The target is a DUF4911 domain-containing protein, and the sequence shown may be a single domain of it. The site considered here spans a helical surface, the neighbouring strands and a few loop residues, and the binder is a nanobody (VHH).

Target sequence: MQRPPVKYIVQIGDRYLSELIYYWLYYDKPCSLLYQSPQTEGVTAVKLVVDSDRAAEFLFRVKEKTGCKLYKVE

Starting nanobody: DVQLVESGGGLVQPGGSLRLSCAASGFTFSTYLMGWFRQAPGKEREFIGAIDDDGSSTWYAYSEKGRFTISRDNSKNTLYLQMNSLRPEDTAVYYCAALDVNLNNPLSDYYWGQGTLVTVSS

This is the structural model for those sequences.
Amino acid sequence: MQRPPVKYIVQIGDRYLSELIYYWLYYDKPCSLLYQSPQTEGVTAVKLVVDSDRAAEFLFRVKEKTGCKLYKVE
Amino acid sequence: DVQLVESGGGLVQPGGSLRLSCAASGFTFSTYLMGWFRQAPGKEREFIGAIDDDGSSTWYAYSEKGRFTISRDNSKNTLYLQMNSLRPEDTAVYYCAALDVNLNNPLSDYYWGQGTLVTVSS
């Protein structure tokens, strides 16, 4: 049984990459982190595929702790 | 001026049910990822679950598996949390949160309501 995945681009300041990885490990690697080419110096873009409850919780936690920007992709 | 107003909290007996509402205004509700959180006294705010912008996907914290249902009505700008089989440990202030997932909204970040108190006690 599966849900349709929802895809997001996370744009996160490089100074917060350690927080991203910390929570990714804390939630037991809830999704793949797919590096995207950055358009802005000092900002890393990562694609997430949210296909589980744990991945969704991770996304909200990262947004709360880092202030990253999220963009839903088709 | 963004507003999120939770309602529907109150006193309920263990095993009971309660439906919370979150009324949204001041933004385009249908483009927001919505979530429910709660905070018991002396504890960190805890994620309950979330629903995507069109309502097609819902996600729940493991601890709430099977007891809670999140829904939204974009025509009424309202988010809902149906809570069943309530226990004393569900006692908390419940908050809704809104997260813009549209690149073109420069003012949105993360919005919170003021909360509604749920007390589960005999």

Residues are numbered sequentially along each chain, not by an antibody scheme. All structures are computed rather than measured, so every effect on binding is a prediction.

In the starting model, binder Leu33, Phe37, Phe47, Ala50, Leu99 and Tyr110 gather around Phe60 on the target's helix, while CDR2 and CDR3 both reach target Lys72 on a strand. Each variant is compared with the current lead, initially this design.

## Position 101

Swapping binder Val101 to Pro decreases predicted affinity. This CDR3 valine rests against target Tyr8 and Lys72 and shares a backbone hydrogen bond with the latter. The variant cannot be placed reliably, but proline lacks an amide hydrogen and restricts the backbone, either of which could disturb that pairing.

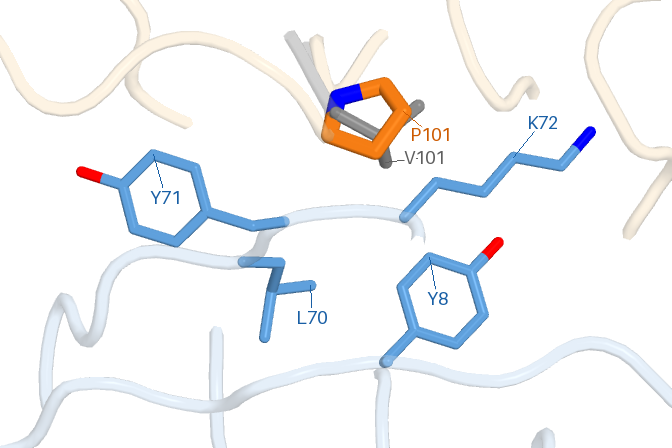
Val101 to Pro beside target Tyr8 and Lys72, with the old side chain gray, the new one orange and target residues blue. These views use one predicted model apiece and draw its polar contacts as dashes; the text goes by what most predictions agree on, which may be fewer bonds.

## Position 33

Taken on its own, Leu33 to Met appears neutral for predicted binding and is not kept. In CDR1, methionine retains leucine's contact with target Phe60 and adds Leu59. Losses elsewhere, including the salt bridge from binder Asp109 to target Lys63, may offset that gain.

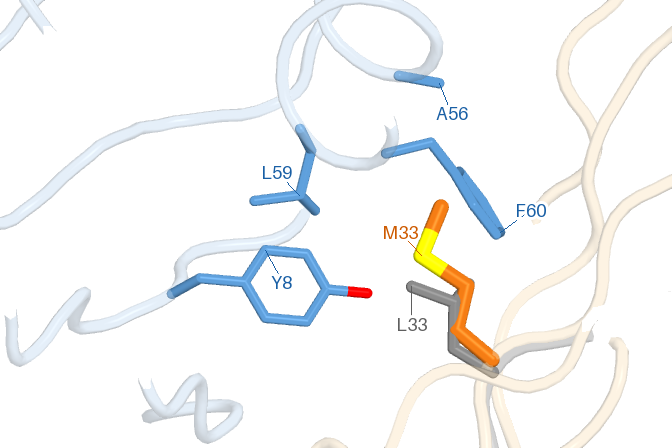
Leu33 to Met near target Leu59 and Phe60.

## Position 59

With Trp59 to Leu, the modelled interaction suffers greatly. The CDR2 tryptophan spans target Val6, Val50, Asp53 and Ala56. Leucine yields no dependable pose and probably cannot cover the same surface.

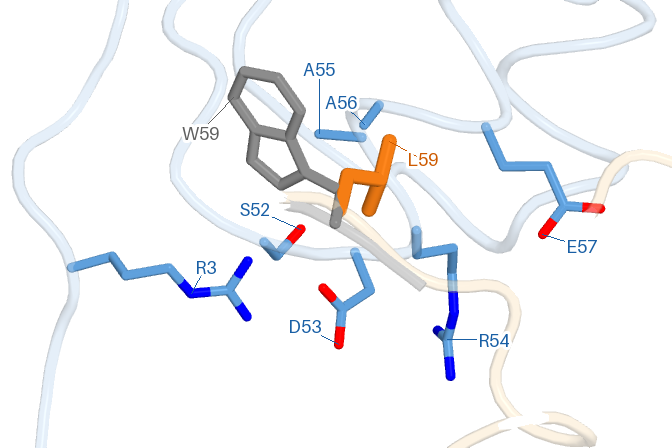
Trp59 to Leu, overlaid on the lead's pose, near target Asp53 and Ala56.

## Positions 33, 101 and 109

After Leu33 to Trp, Val101 to Phe and Asp109 to Trp, computed binding drops sharply. Large rings replace smaller side chains facing target Phe60 and Tyr8, and the charge paired with target Lys63 disappears. Crowding is plausible, but the pose is uncertain and no single swap can be blamed.

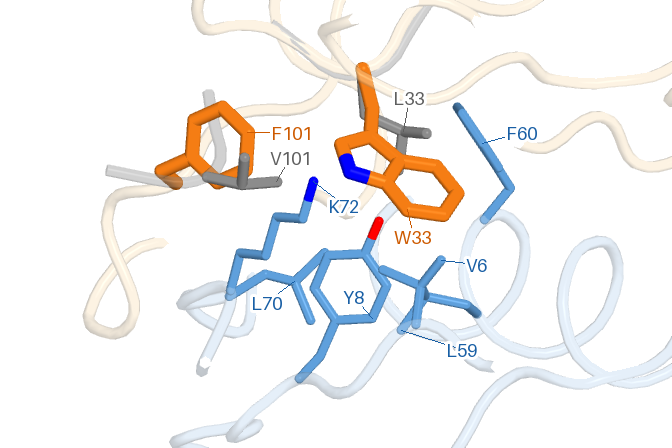
Val101 to Phe and Leu33 to Trp, overlaid on the lead's pose, near target Tyr8, Phe60 and Lys72.

## Positions 33, 53 and 110

Introducing Leu33 to Asn, Asp53 to Asn and Tyr110 to Ala into the binder lowers its expected affinity. No clear pose emerges. Together, the swaps presumably thin the nonpolar cover on target Phe60 and remove a salt bridge to target Lys72.

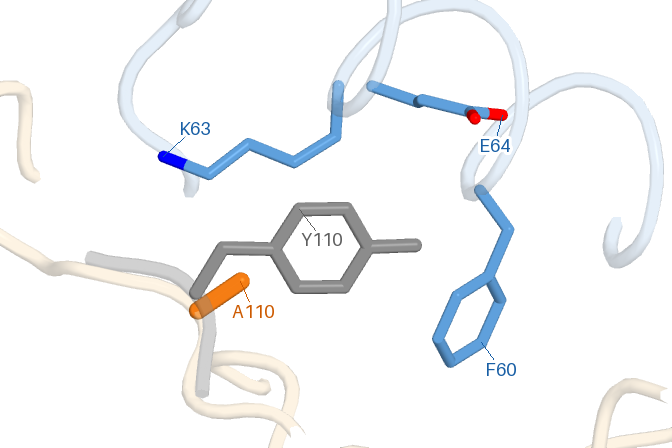
Tyr110 to Ala, overlaid on the lead's pose, near target Phe60, Lys63 and Glu64.

## Position 33

Leu33 to Trp alone decreases predicted affinity. Leucine sits against target Phe60, whereas tryptophan leaves the binder's placement uncertain. Since methionine is tolerated, the space may accept a flexible chain more readily than a broad, rigid ring.

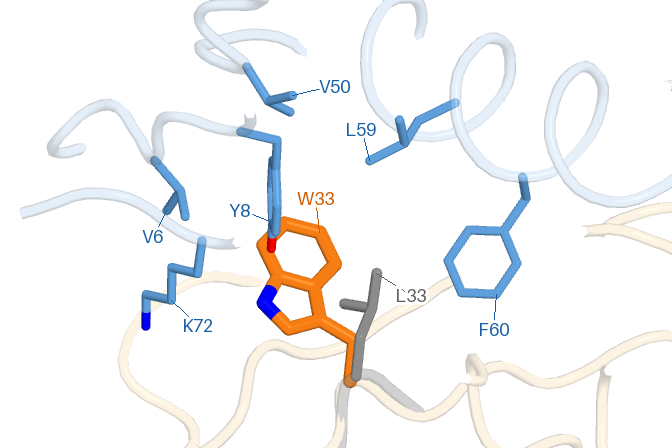
Leu33 to Trp, overlaid on the lead's pose, near target Tyr8, Leu59 and Phe60.

## Positions 50, 52 and 110

Taken together, Ala50 to Gln, Asp52 to Ser and Tyr110 to Phe appear to disfavor binding in the model. Two of the binder's contacts with target Phe60 are altered, and serine cannot replace the salt bridge to target Lys72. The pose is unresolved, and these effects cannot be separated.

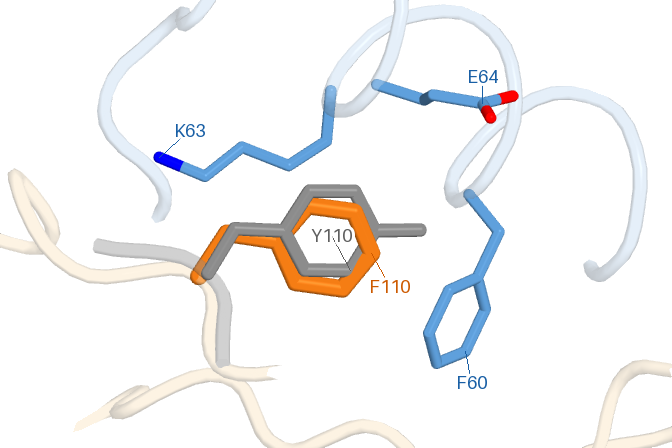
Tyr110 to Phe beside target Phe60, Lys63 and Glu64.

## Position 99

With Leu99 to Gln, the predicted interaction benefits greatly, and this variant becomes the current lead. Like leucine, the CDR3 glutamine lies against target Phe60, Lys63 and Leu70, but it also hydrogen-bonds to the backbone of target Leu59. Adding a polar anchor while preserving that packing probably explains the gain, even though binder Phe47 and Ala50 loosen from target Phe60 and binder Asp109 loses its salt bridge.

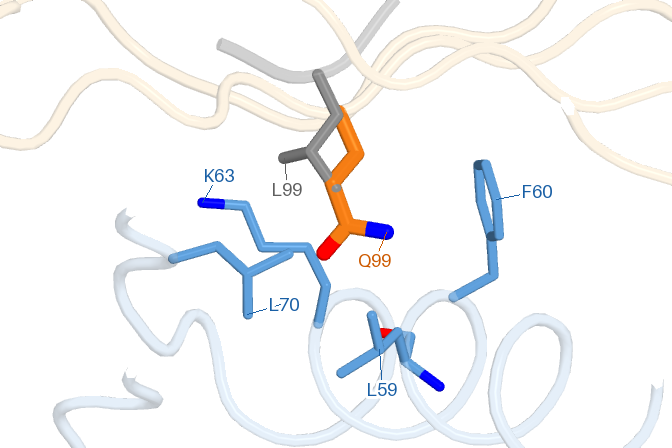
Leu99 to Gln among target Leu59, Phe60, Lys63 and Leu70.

## Positions 33, 50 and 99

Modelled binding moves downward after Leu33 to Tyr, Ala50 to Trp and Gln99 to Met. The binder adopts a different pose, with all three residues meeting the target's N-terminal segment around Pro4. Added bulk and the loss of glutamine's hydrogen bond may make the helical site less accommodating.

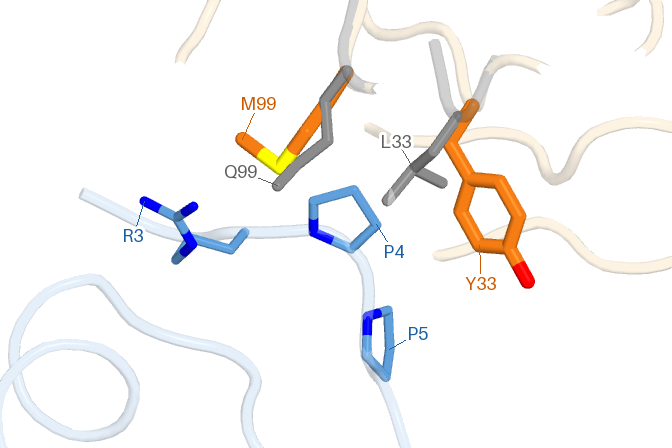
Gln99 to Met and Leu33 to Tyr near target Arg3, Pro4 and Pro5, with the old binder overlaid on the new pose.

## Position 103

Introducing Leu103 to Pro keeps predicted affinity about level, so the lead retains leucine. Either residue touches target Tyr71, suggesting that this CDR3 contact does not depend on leucine's exact shape.

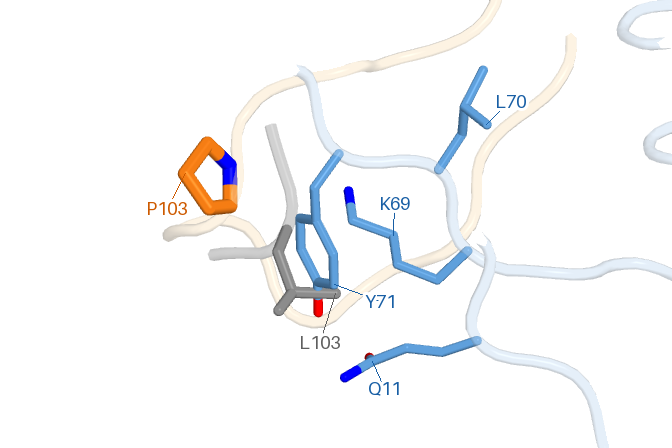
Leu103 to Pro beside target Tyr71.

## Positions 99, 101 and 110

Combining Gln99 to Leu, Val101 to Pro and Tyr110 to Phe greatly decreases computed affinity. The variant has no trustworthy pose. It gives up the hydrogen bond to target Leu59 and repeats a proline that was unfavorable alone, while phenylalanine's contribution remains unknown.

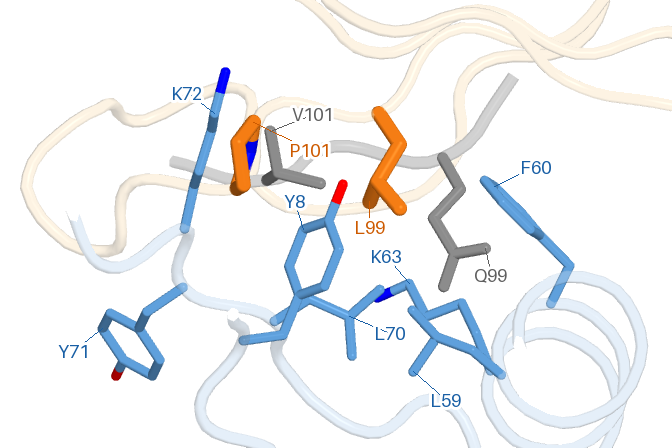
Val101 to Pro and Gln99 to Leu near target Tyr8, Leu59, Phe60 and Lys72.

## Positions 53, 100 and 103

As a set, the binder swaps Asp53 to Pro, Asp100 to Thr and Leu103 to Ser strongly disfavor predicted binding. The original residues respectively form a salt bridge with target Lys72, graze Leu70 and lean on Tyr71. The new arrangement is uncertain, but several holds on one target strand may weaken at once.

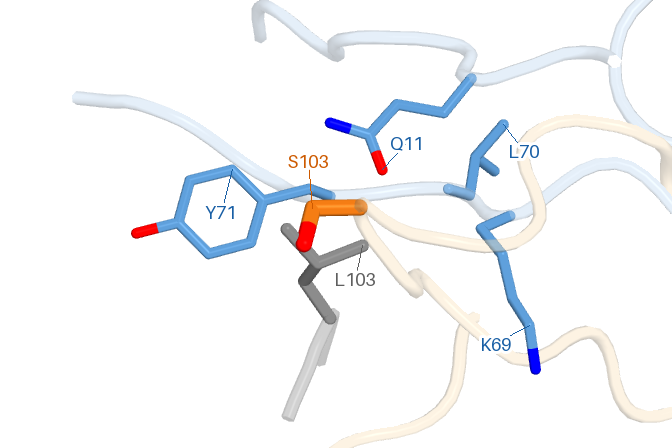
Leu103 to Ser, overlaid on the lead's pose, near target Leu70 and Tyr71.

## Position 110

The modelled interaction benefits from Tyr110 to Leu, which joins Gln99 in the current lead. Both side chains contact target Phe60, Lys63 and Glu64, and the backbone of binder Ser108 now gains a hydrogen bond to target Lys63. The smaller leucine may let CDR3 settle more closely against the helix.

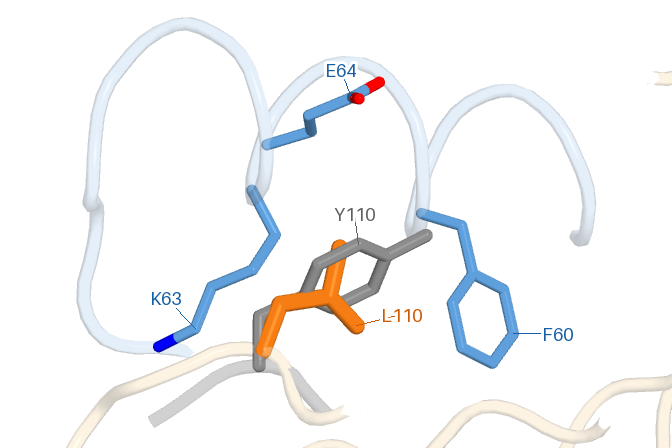
Tyr110 to Leu beside target Phe60, Lys63 and Glu64.

## Position 35

After Gly35 to Tyr, predicted binding falls steeply. The CDR1 glycine only brushes target Phe60, yet there may be little spare room around it. Tyrosine gives no reliable pose, consistent with its ring obstructing the interface.

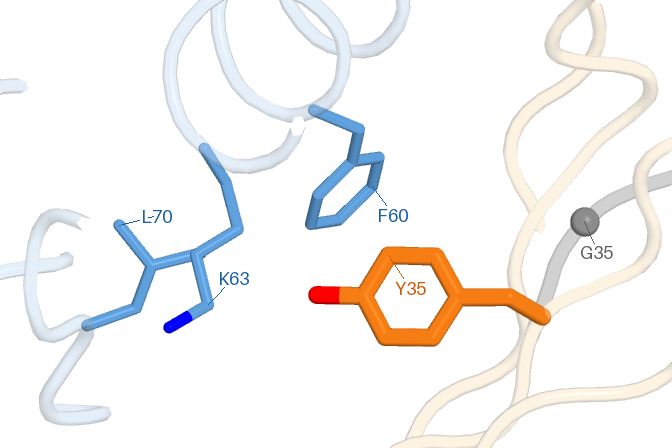
Gly35 to Tyr near target Phe60, Lys63 and Leu70.

## Position 35 again

Introducing Gly35 to Val greatly lowers expected affinity. Valine does reach target Phe60, but binder Ala97 loses that contact, binder Gln99 leaves target Lys63, and binder Asp54 loses its salt bridge to target Lys72. Despite new contacts elsewhere, even a modest side chain here seems to displace better interactions.

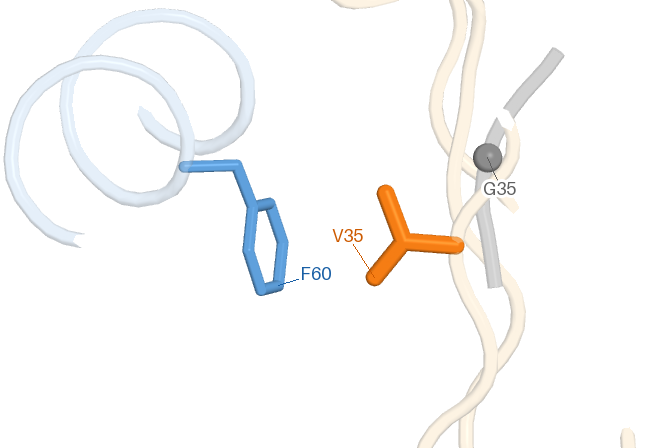
Gly35 to Val beside target Phe60.

## Position 101

Swapping Val101 to Met greatly decreases predicted affinity. Methionine still touches target Tyr8 and Lys72, but loses Leu70, Tyr71 and the backbone hydrogen bond with Lys72. Compact, beta-branched valine favors extended backbones and may therefore fit this target strand better than methionine or proline.

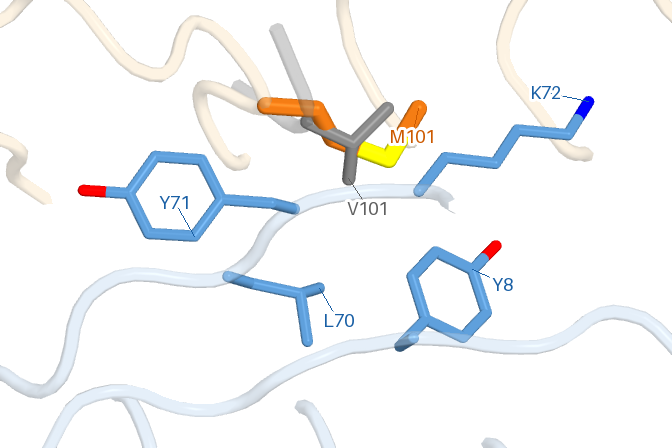
Val101 to Met near target Tyr8, Leu70, Tyr71 and Lys72.

## Positions 52, 59 and 107

Taken together, Asp52 to Trp, Trp59 to His and Leu107 to Asn appear to favor binding in the model, and all three are carried forward. The pose shifts. Binder position 52 trades its salt bridge with target Lys72 for packing against target Arg3, Val50, Asp53, Ala55 and Ala56, plus a hydrogen bond to the backbone of that aspartate.

Binder His59 touches target Asp53 and Arg54 and hydrogen-bonds to Glu57, while binder Asp53 switches from target Lys72 to Arg3. Binder position 107, formerly grazing target Lys69, has no stable contact. The new tryptophan seems to take over much of the old one's patch, although no swap is tested alone.

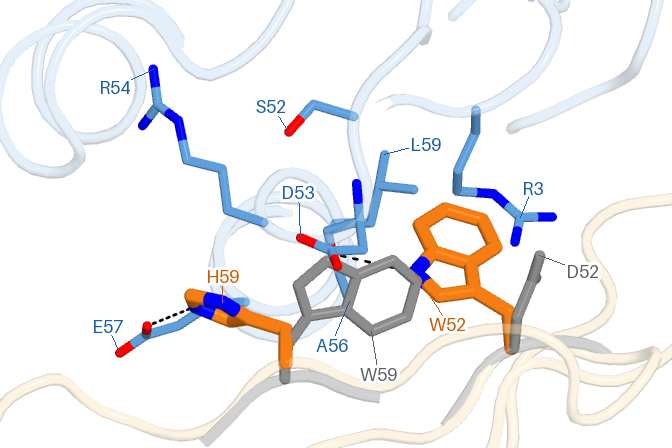
Asp52 to Trp and Trp59 to His near target Arg3, Asp53, Ala56 and Glu57, with the old binder overlaid on the new pose.

## Position 110

With Leu110 to Glu, the predicted interaction suffers severely. Leucine lies against target Phe60, Lys63 and Glu64, whereas the variant has no well-defined pose. A carboxylate is probably costly beside that aromatic ring and the target's own glutamate, despite the nearby lysine.

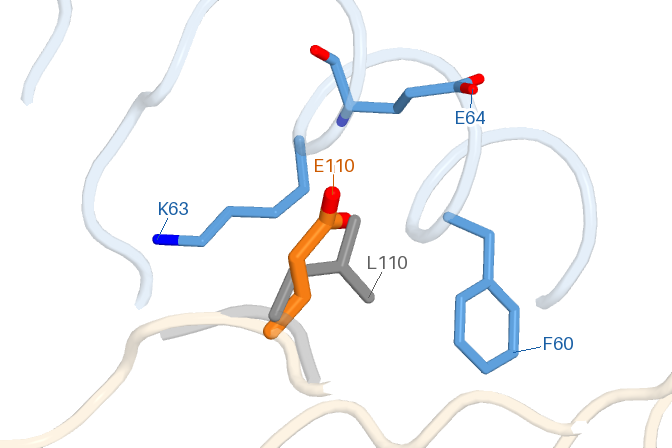
Leu110 to Glu, overlaid on the lead's pose, near target Phe60, Lys63 and Glu64.

## What the target asks of a binder

The best design combines Leu99 to Gln, Tyr110 to Leu, Asp52 to Trp, Trp59 to His and Leu107 to Asn, and its predicted binding is far better than that of the start.

Final sequence: DVQLVESGGGLVQPGGSLRLSCAASGFTFSTYLMGWFRQAPGKEREFIGAIWDDGSSTHYAYSEKGRFTISRDNSKNTLYLQMNSLRPEDTAVYYCAAQDVNLNNPNSDLYWGQGTLVTVSS

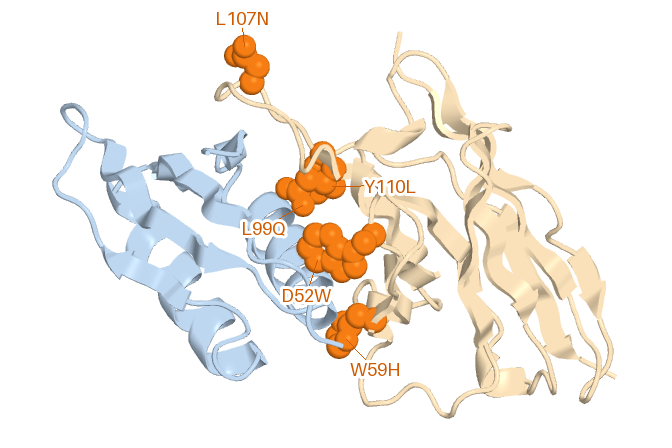
The final complex, with the target pale blue, the binder pale orange and side chains that differ from the start as orange spheres.

The predictions favor a close, mostly nonpolar enclosure of target Phe60, formed by binder Leu33, Phe37, Ala50, Ala97 and Leu110, with glycine leaving room at position 35. In CDR3, they favor glutamine at 99 to reach the backbone of target Leu59, and compact valine at 101 against target Tyr8. In CDR2, they favor a tryptophan over target Val50 and Ala56, best supplied from position 52 in the combination that includes His59.

The same predictions argue against enlarging binder position 35, placing tryptophan at 33, proline or methionine at 101, or a negative charge at 110, and removing the CDR2 tryptophan without covering its patch.